The target is a bacterial ribonuclease P protein component.

Target sequence: MLPVKRRIPKQSLLVALKQNKVFSSELVTLRVHFRKFDPATPSSKTNLFSVIIPNKVLPRAVDRHLIKRRIYQIIEEELKNLKENQTNLIIKIKKNPLNLNFSELKKEIIKLFNQARLLK

Starting antibody Fv, with heavy and light chains each numbered sequentially: VH: QVQLLESGGKLVKPGGSLRLSCAASGFTFSDYDMIWIRQAPGKGLEWISYIDSDGDIIIYADSLMGRFTISRDNAKNSLYLQMNSLRTEDTAVYYCARLTPVTGKNGFEYLIISHWGQGTLVTVSS VL: DIVMTQSPLSLPVTPGEPASISCRSSQSLMNGLGINLLEWYLQKPGQSPQLLIYLASNRLSGVPDRFSGSGSGTDFTLKISRVEAEDAGVYYCMQLVSDSQTFGGGTKVEIK

A model of the two together, with the target as the first chain:
Amino acid sequence: MLPVKRRIPKQSLLVALKQNKVFSSELVTLRVHFRKFDPATPSSKTNLFSVIIPNKVLPRAVDRHLIKRRIYQIIEEELKNLKENQTNLIIKIKKNPLNLNFSELKKEIIKLFNQARLLK
Amino acid sequence: QVQLLESGGKLVKPGGSLRLSCAASGFTFSDYDMIWIRQAPGKGLEWISYIDSDGDIIIYADSLMGRFTISRDNAKNSLYLQMNSLRTEDTAVYYCARLTPVTGKNGFEYLIISHWGQGTLVTVSS
Amino acid sequence: DIVMTQSPLSLPVTPGEPASISCRSSQSLMNGLGINLLEWYLQKPGQSPQLLIYLASNRLSGVPDRFSGSGSGTDFTLKISRVEAEDAGVYYCMQLVSDSQTFGGGTKVEIK
Repeated sequence: MLPVKRRIPKQSLLVALKQNKVFSSELVTLRVHFRKFDPATPSSKTNLFSVIIPNKVLPRAVDRHLIKRRIYQIIEEELKNLKENQTNLIIKIKKNPLNLNFSELKKEIIKLFNQARLLK
Repeated sequence: QVQLLESGGKLVKPGGSLRLSCAASGFTFSDYDMIWIRQAPGKGLEWISYIDSDGDIIIYADSLMGRFTISRDNAKNSLYLQMNSLRTEDTAVYYCARLTPVTGKNGFEYLIISHWGQGTLVTVSS
Repeated sequence: DIVMTQSPLSLPVTPGEPASISCRSSQSLMNGLGINLLEWYLQKPGQSPQLLIYLASNRLSGVPDRFSGSGSGTDFTLKISRVEAEDAGVYYCMQLVSDSQTFGGGTKVEIK
């Protein structure tokens, strides 16, 4: 499970949503926001993540919690394979993913990371 | 033709409540993120709150969190701002505005404030 | 958090002459891609604001080419090559780097 310190703070979502690079599939949108460089805090070079599952995609809260947990687990497993380039990464689910198993969902997420050139 | 029309601004006493409405027309309202911005008399502009197209992401300016509530009704093409515990410093013209993406060739997307309503005046005075 | 300082506060201009408005920020407005996150707005008397320039130098479609934006980091300029009567109003810069997103105090352009 991805630690909270690796998640985008709520107050930072607006800046990230207003300016980013967009990568999409039928299932998922990945938005990549490059944060302001801050030479006073070098540890801010880590990537931060947010997962958004619209109510219209998964109306039941139990389903949203399940899929969100799976995606954060996928991200945690992939951290060692990702460049740390001071970005906010917003992952939004566009279609109901409940027919996908964990491996299939992971492949979809990694495909977008590859398109965004985030893999080492 | 994109149109945004605010309503509901009036004189209220400190501690009071007021609900602003913004009627949208001329575009598919449910496709666009929306924002409220205010301007105190003789002062500059201040953003207040943001809501995404589906109403799933809501963000407030730090100084206003807890007193104001943004919402939208996509079936009615309407944006709302519920204002509670009003203070004299909340006196302003309130604008609703549409955020519109502009896209670069390298996949860079940037949201501009592309269309503004004419504003509605809220006066908080005893 | 980020302070935006505009100068001058008031700018009387003769029609047909150039005008130049300065915006300075307390911190760099450049993001990790080297993009300057600054906008310029005009509010004409009795009207709502309108966007002129985004990303420091990009004119919004429909904005006359007499308007140009320039600058980088902490220092930005809006220029009007030949001021027209319709250009009167208050000009604002706005930063989009920090979560707070702040506007400058404004520059009132008056036609003489």

All structures and binding effects here are computed rather than measured, so they may be mistaken.

What does heavy p.Asp56Ser do to the starting design?

Prediction: The modelled interaction gets stronger, and this variant becomes the parent, the design on which further trials build. Serine rests against target Pro54, as aspartate does. Nearby, heavy Asp52 gains a salt bridge to target Lys92, while heavy Asp54 loses one to target Lys56. Removing a charge from this acidic CDR-H2 loop may let the remaining aspartates pair more favorably.

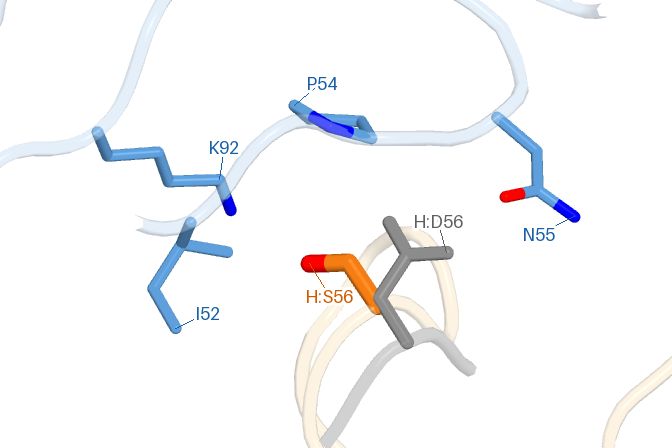
Heavy p.Asp56Ser, with the old side chain gray, the new one orange, and target Ile52, Pro54, Asn55 and Lys92 blue. Here and below, any dashes link polar atoms that lie close in one sampled model; the discussion ignores those that don't recur across predictions.

How does heavy p.Ile59Asp fare with light p.Leu33Ile, p.Met94Trp and p.Ser98Phe?

Prediction: The set is predicted to be very harmful and is dropped. Heavy Ile59 lies against target Leu13 and Leu14. Aspartate still touches Leu14 and hydrogen-bonds to its backbone, but loses Leu13. Light Phe98 reaches target Lys36, which loses its hydrogen bond to light Gln27. A charge beside the helix's leucines is a plausible cost, though this trial does not isolate it.

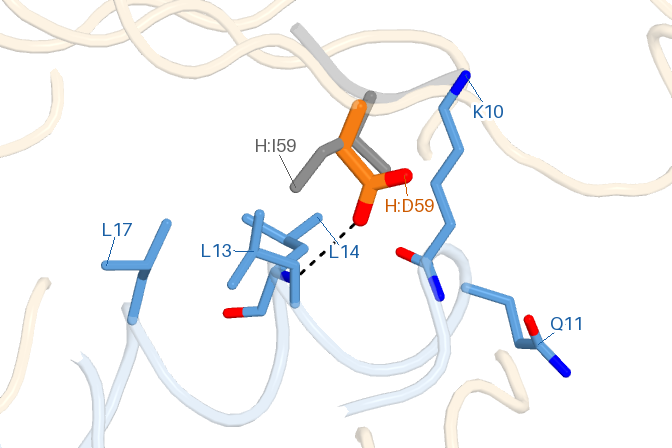
Heavy p.Ile59Asp beside target Leu13, Leu14 and Leu17.

What follows from heavy p.Ile59Val and p.Leu99Thr with light p.Ser28Gln and p.Asn31Leu?

Prediction: These substitutions are predicted to weaken binding, so the parent stays. The shorter heavy Val59 keeps target Leu14 but no longer reaches Leu13. Light Asn31 hydrogen-bonds to target Gln19, whereas leucine, lacking a polar side chain, leans on target Lys36. These losses may outweigh gains such as a backbone hydrogen bond between light Gln28 and that lysine.

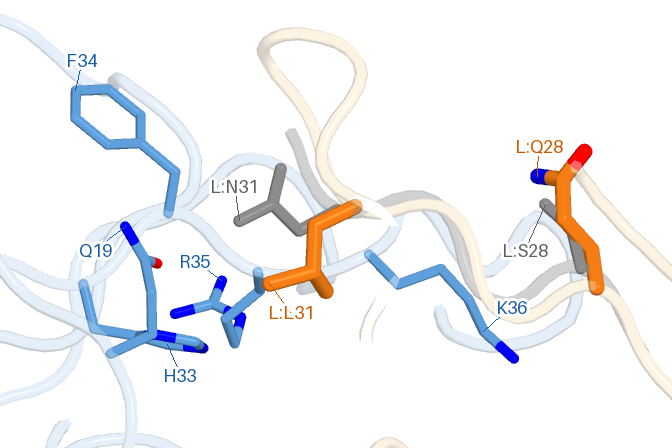
Light p.Asn31Leu and p.Ser28Gln near target Gln19, Phe34 and Lys36.

What about heavy p.Ile57Val, p.Asn106Gly and p.Ile113Met with light p.Leu33Asn?

Prediction: The combination is predicted to be beneficial, and all four substitutions carry forward. Heavy Val57 preserves isoleucine's contacts with target Leu17 and Ile52. In CDR-H3, Gly106 turns a faint contact with target Lys21 into a backbone hydrogen bond, and heavy Phe108 settles against target Lys21 and Phe34. Light Asn33 only grazes Phe34, and heavy Met113 makes no lasting contact. Glycine's flexibility may help the loop seat, but no single substitution can take the credit.

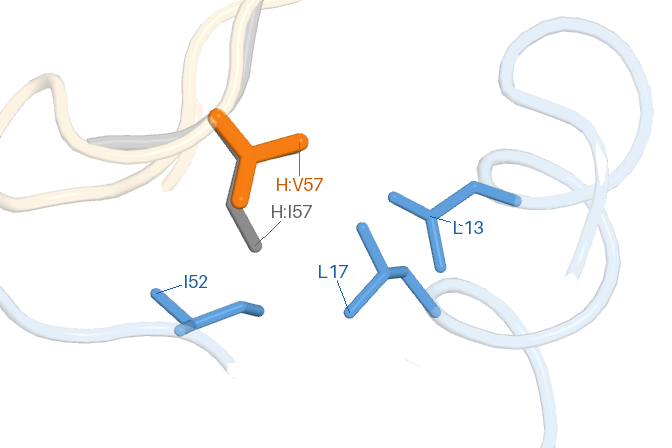
Heavy p.Ile57Val with target Leu13, Leu17 and Ile52.

What happens with heavy p.Asp52Ser, p.Tyr110Arg and p.Leu111Pro plus light p.Asn33Ser?

Prediction: By the model, this variant is far less likely to bind, and it is set aside. It cannot be placed reliably, so only the parent's contacts offer clues. There, heavy Asp52 pairs with target Lys92, heavy Tyr110 covers target Gln19, and heavy Leu111 bonds backbone to backbone with target Lys18. Proline, rigid and lacking an amide hydrogen, could disrupt that backbone pairing.

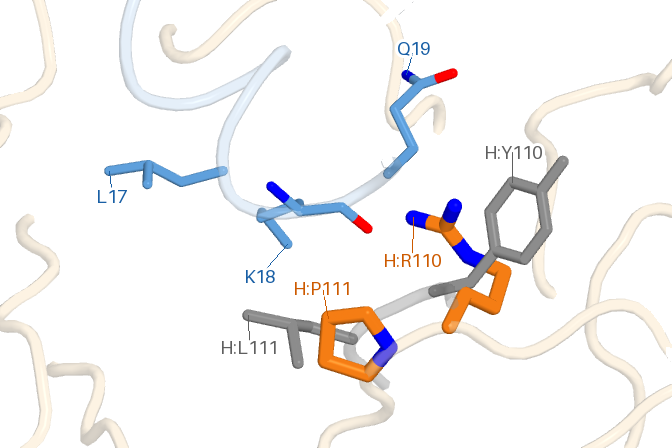
Heavy p.Tyr110Arg and p.Leu111Pro, laid onto the parent's pose, near target Leu17, Lys18 and Gln19.

What is the effect of heavy p.Glu109Leu?

Prediction: It is predicted to be neutral, leaving the parent unchanged. Leucine gives up glutamate's salt bridge to target Arg31 but keeps the main-chain hydrogen bond with target Asn20. This suggests the salt bridge adds little overall, as is common for charges exposed to water.

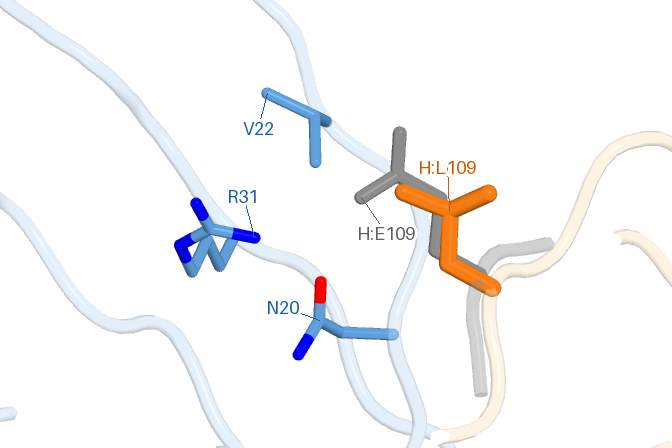
Heavy p.Glu109Leu beside target Asn20, Val22 and Arg31.

How does heavy p.Tyr50Phe do alongside light p.Ser28Ala, p.Val97Met and p.Asp99Pro?

Prediction: The modelled interaction stays about as strong, and the parent is retained. Heavy Phe50 contacts target Leu14 and Leu17 as tyrosine does, suggesting that the ring matters more than the hydroxyl. Light Pro99 keeps target Gln11 and Val15 but loses the hydrogen bond to Ser12, while light Met97 reaches target Asp38 and Ala40. Gains and losses may cancel.

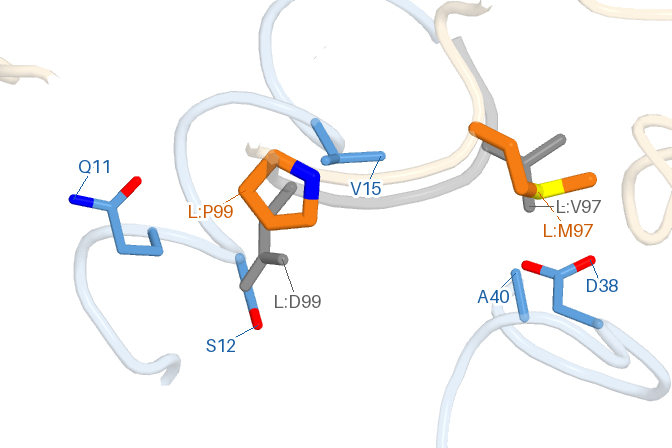
Light p.Asp99Pro and p.Val97Met with target Gln11, Ser12, Val15, Asp38 and Ala40.

What comes of heavy p.Asp54Thr with light p.Ser28Arg, p.Asn33Pro and p.Leu37Gly?

Prediction: This set is predicted to be deleterious and is not kept. In the parent, heavy Asp54 touches target Pro54 and forms a salt bridge with Lys92; uncharged threonine keeps only the Pro54 contact. Light Pro33 and Gly37 lose faint contacts with target Phe34 and Gln19, respectively. Either the missing charge pair or a reshaped CDR-L1 could be responsible.

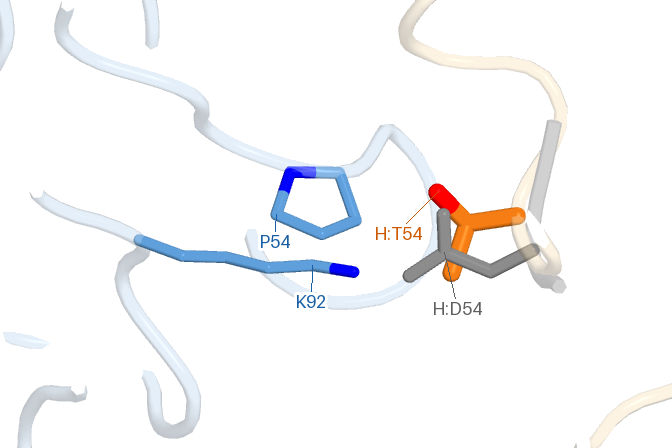
Heavy p.Asp54Thr next to target Pro54 and Lys92.

What if heavy p.Val57Pro and p.Gly106Leu accompany light p.Leu96Trp and p.Gln101Arg?

Prediction: Binding is predicted to weaken greatly, so the parent stands. No dependable structure of the complex emerges. In the parent, heavy Val57 meets target Leu17 and Ile52, the backbone at heavy Gly106 bonds to target Lys21, and light Gln101 hydrogen-bonds to target Lys18. Arginine might repel Lys18, while proline and the bulkier replacements might distort the loops.

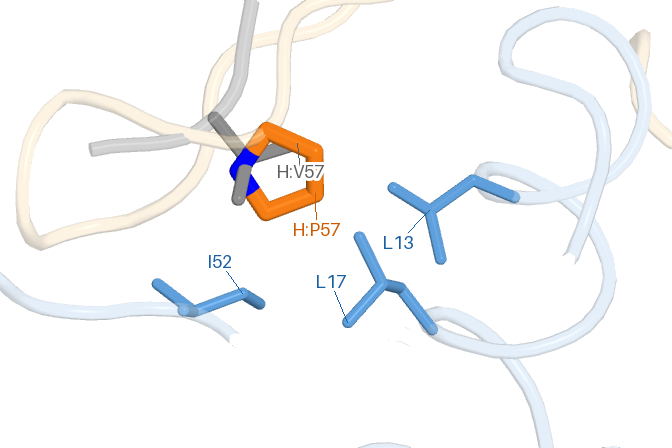
Heavy p.Val57Pro, overlaid on the parent's pose, with target Leu13, Leu17 and Ile52.

How do heavy p.Tyr50Trp, p.Ser56Thr and p.Leu111Val fare with light p.Asp99Asn?

Prediction: The modelled interaction gets much weaker, and none carries forward. The larger heavy Trp50 extends beyond target Leu14 and Leu17 to Lys18, which keeps its backbone pairing with heavy Val111 but loses its hydrogen bond to light Gln101. Heavy Val57 and Tyr110 lose target Leu17 and Gln19, respectively. Light Asn99 bonds to the backbone of target Gln11 instead of to Ser12. Crowding along the helix is one possible explanation.

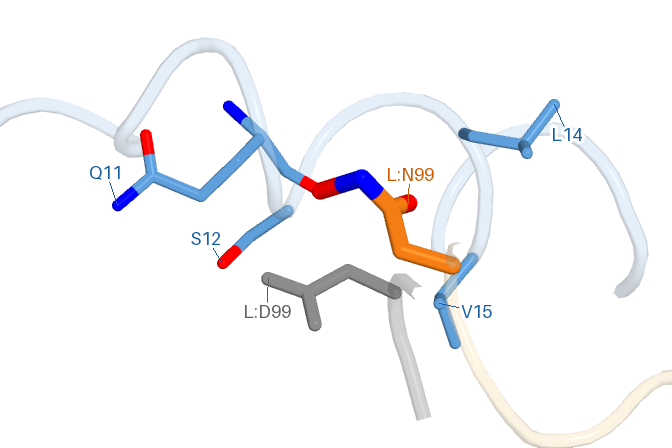
Light p.Asp99Asn near target Gln11, Ser12, Leu14 and Val15.

What does light p.Leu96Ala do?

Prediction: The substitution is predicted to be harmless, though no advance on the parent, which stays. Leucine only brushes target Val15, Lys18 and Gln19, so its bulk seems dispensable. Alanine makes a backbone hydrogen bond with Gln19, while heavy Asp54 slips away from target Pro54.

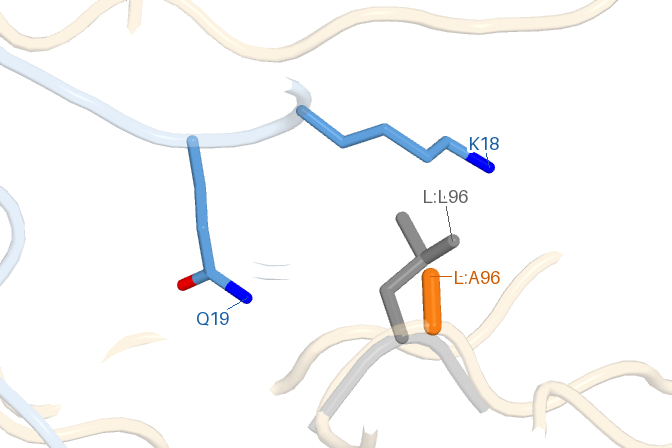
Light p.Leu96Ala beside target Lys18 and Gln19.

And light p.Ser28His?

Prediction: By the model, the variant is about as likely to bind as the parent and does not replace it. Serine scarcely reaches target Lys36, whereas histidine lies against it and adds a backbone hydrogen bond. Heavy Tyr60 and Asp62 also gain hydrogen bonds to target Gln11. The contacts do not explain why these additions bring no benefit.

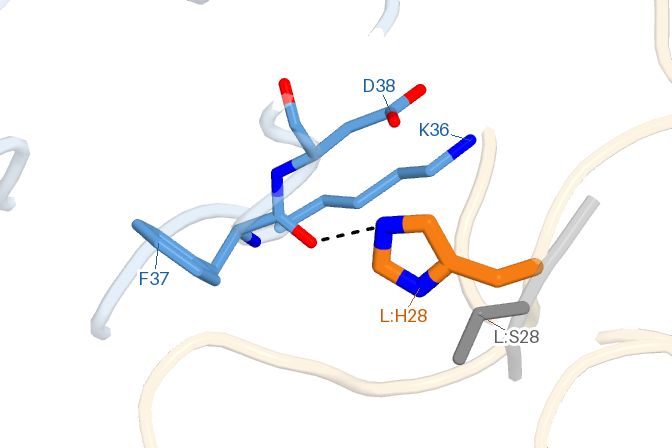
Light p.Ser28His with target Lys36, Phe37 and Asp38.

What happens when heavy p.Glu109Leu and light p.Leu96Ala are combined?

Prediction: The pair is predicted to strengthen binding, and both enter the parent. Heavy Leu109 again keeps the backbone bond with target Asn20 and forfeits the Arg31 salt bridge. Light Ala96, like leucine, only skims target Lys18 and Gln19. Each substitution is neutral alone, and no new contact accounts for their joint effect.

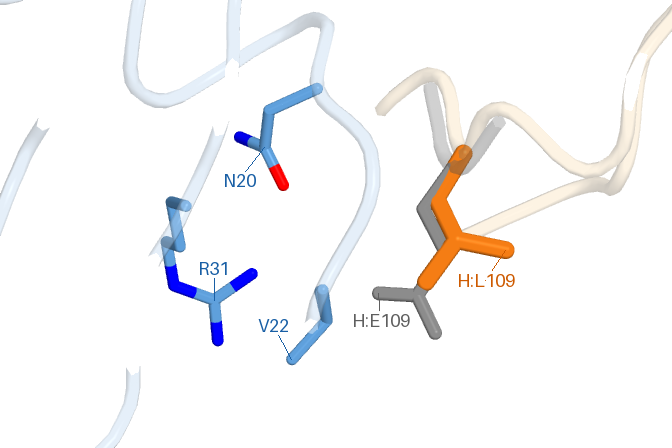
Heavy p.Glu109Leu among target Asn20, Val22 and Arg31.

What results from heavy p.Tyr50Phe, p.Ser56Trp and p.Gly107Arg with light p.Asp99Lys?

Prediction: Together they are predicted to be strongly deleterious and are discarded. Heavy Trp56 spreads from target Pro54 to Asn55 and Arg64, and heavy Arg107 bonds to the backbone of target Val22. However, heavy Asp52 loses its salt bridge to target Lys92, heavy Gly106 its bond to target Lys21, and light position 99 its contact with target Val15. Extra bulk and positive charge may suit this lysine-rich surface poorly.

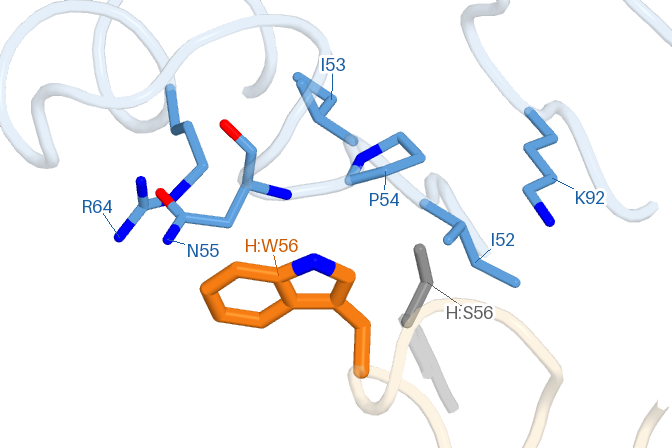
Heavy p.Ser56Trp near target Pro54, Asn55, Arg64 and Lys92.

What about heavy p.Asp54Val, p.Leu99Val and p.Tyr110Gln with light p.Asp99Leu?

Prediction: The model finds this variant much less likely to bind, so the parent remains. Its position on the target is uncertain. Valine cannot reproduce heavy Asp54's salt bridge to target Lys92, and glutamine lacks the ring that heavy Tyr110 sets against target Gln19. Light Asp99, beside target Gln11 and Val15, also loses its charge. Any of these could contribute.

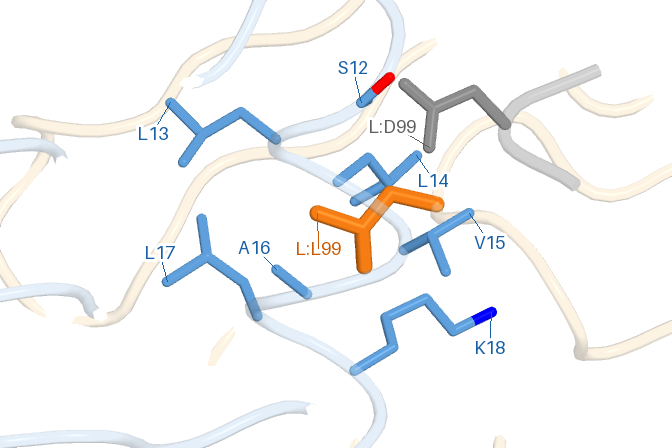
Light p.Asp99Leu, placed on the parent's pose, with target Ser12 through Lys18.

How does the design respond to heavy p.Asp54Tyr, p.Ile59Pro, p.Leu109Ile and p.Leu111Met?

Prediction: These substitutions are predicted to be severely harmful and are not adopted. The model offers no trustworthy arrangement from which to read new contacts. In the parent, these positions hold target Lys92, Leu13 and Leu14, and the backbone at Asn20 and Lys18, so several anchors may be disturbed at once.

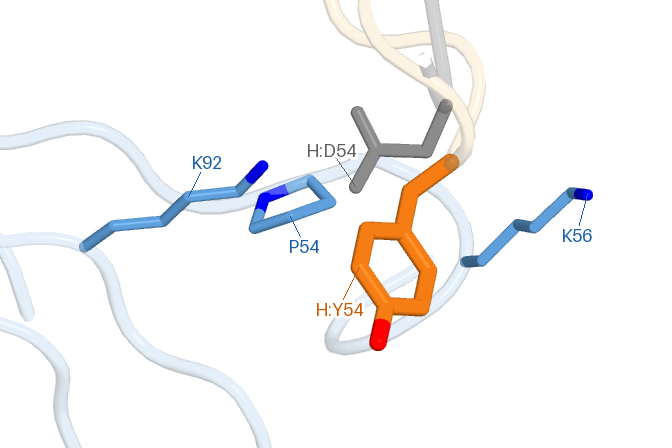
Heavy p.Asp54Tyr beside target Pro54, Lys56 and Lys92.

Which design comes out best overall?

Prediction: It carries heavy p.Asp56Ser, p.Ile57Val, p.Asn106Gly, p.Glu109Leu and p.Ile113Met with light p.Leu33Asn and p.Leu96Ala. By the model, it is far more likely to bind than the starting design, and its interface is confidently placed.

Final sequence: VH: QVQLLESGGKLVKPGGSLRLSCAASGFTFSDYDMIWIRQAPGKGLEWISYIDSDGSVIIYADSLMGRFTISRDNAKNSLYLQMNSLRTEDTAVYYCARLTPVTGKGGFLYLIMSHWGQGTLVTVSS VL: DIVMTQSPLSLPVTPGEPASISCRSSQSLMNGNGINLLEWYLQKPGQSPQLLIYLASNRLSGVPDRFSGSGSGTDFTLKISRVEAEDAGVYYCMQAVSDSQTFGGGTKVEIK

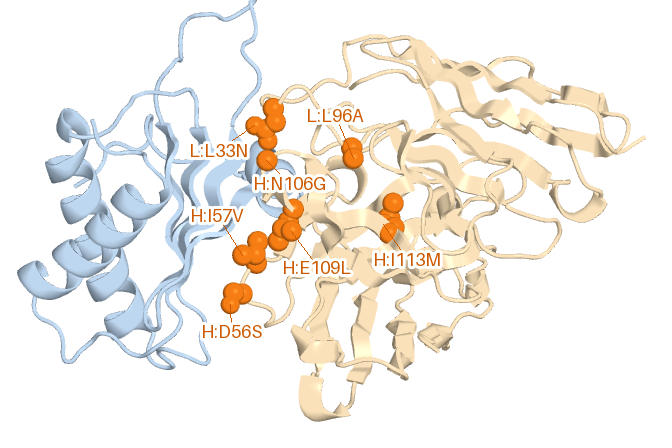
The whole final complex, with the target pale blue, the binder pale orange and side chains that differ from the start as orange spheres.

What does this target want from a binder?

The predictions favor hydrophobic side chains over target Leu13, Leu14, Leu17 and Ile52: aromatic at heavy 47 and 50, aliphatic at heavy 57 and 59. They favor aspartates at heavy 52 and 54 facing target Lys92, with a small, uncharged serine at heavy 56.

Along target Lys18 to Lys21, the preferred design makes backbone hydrogen bonds through heavy Gly106, Leu109 and Leu111, supported by the rings of heavy Phe108 and Tyr110. The amides of light Asn31 and Gln101 hydrogen-bond to target Gln19 and Lys18, respectively. Leucine at heavy 109 is favored together with alanine at light 96.

The predictions argue against replacing heavy Asp54, Ile59, Tyr110 or Leu111, putting proline at heavy-chain contacts, or adding bulk and positive charge at the center of the interface. Those warnings all come from combined substitutions, so the share of each remains uncertain.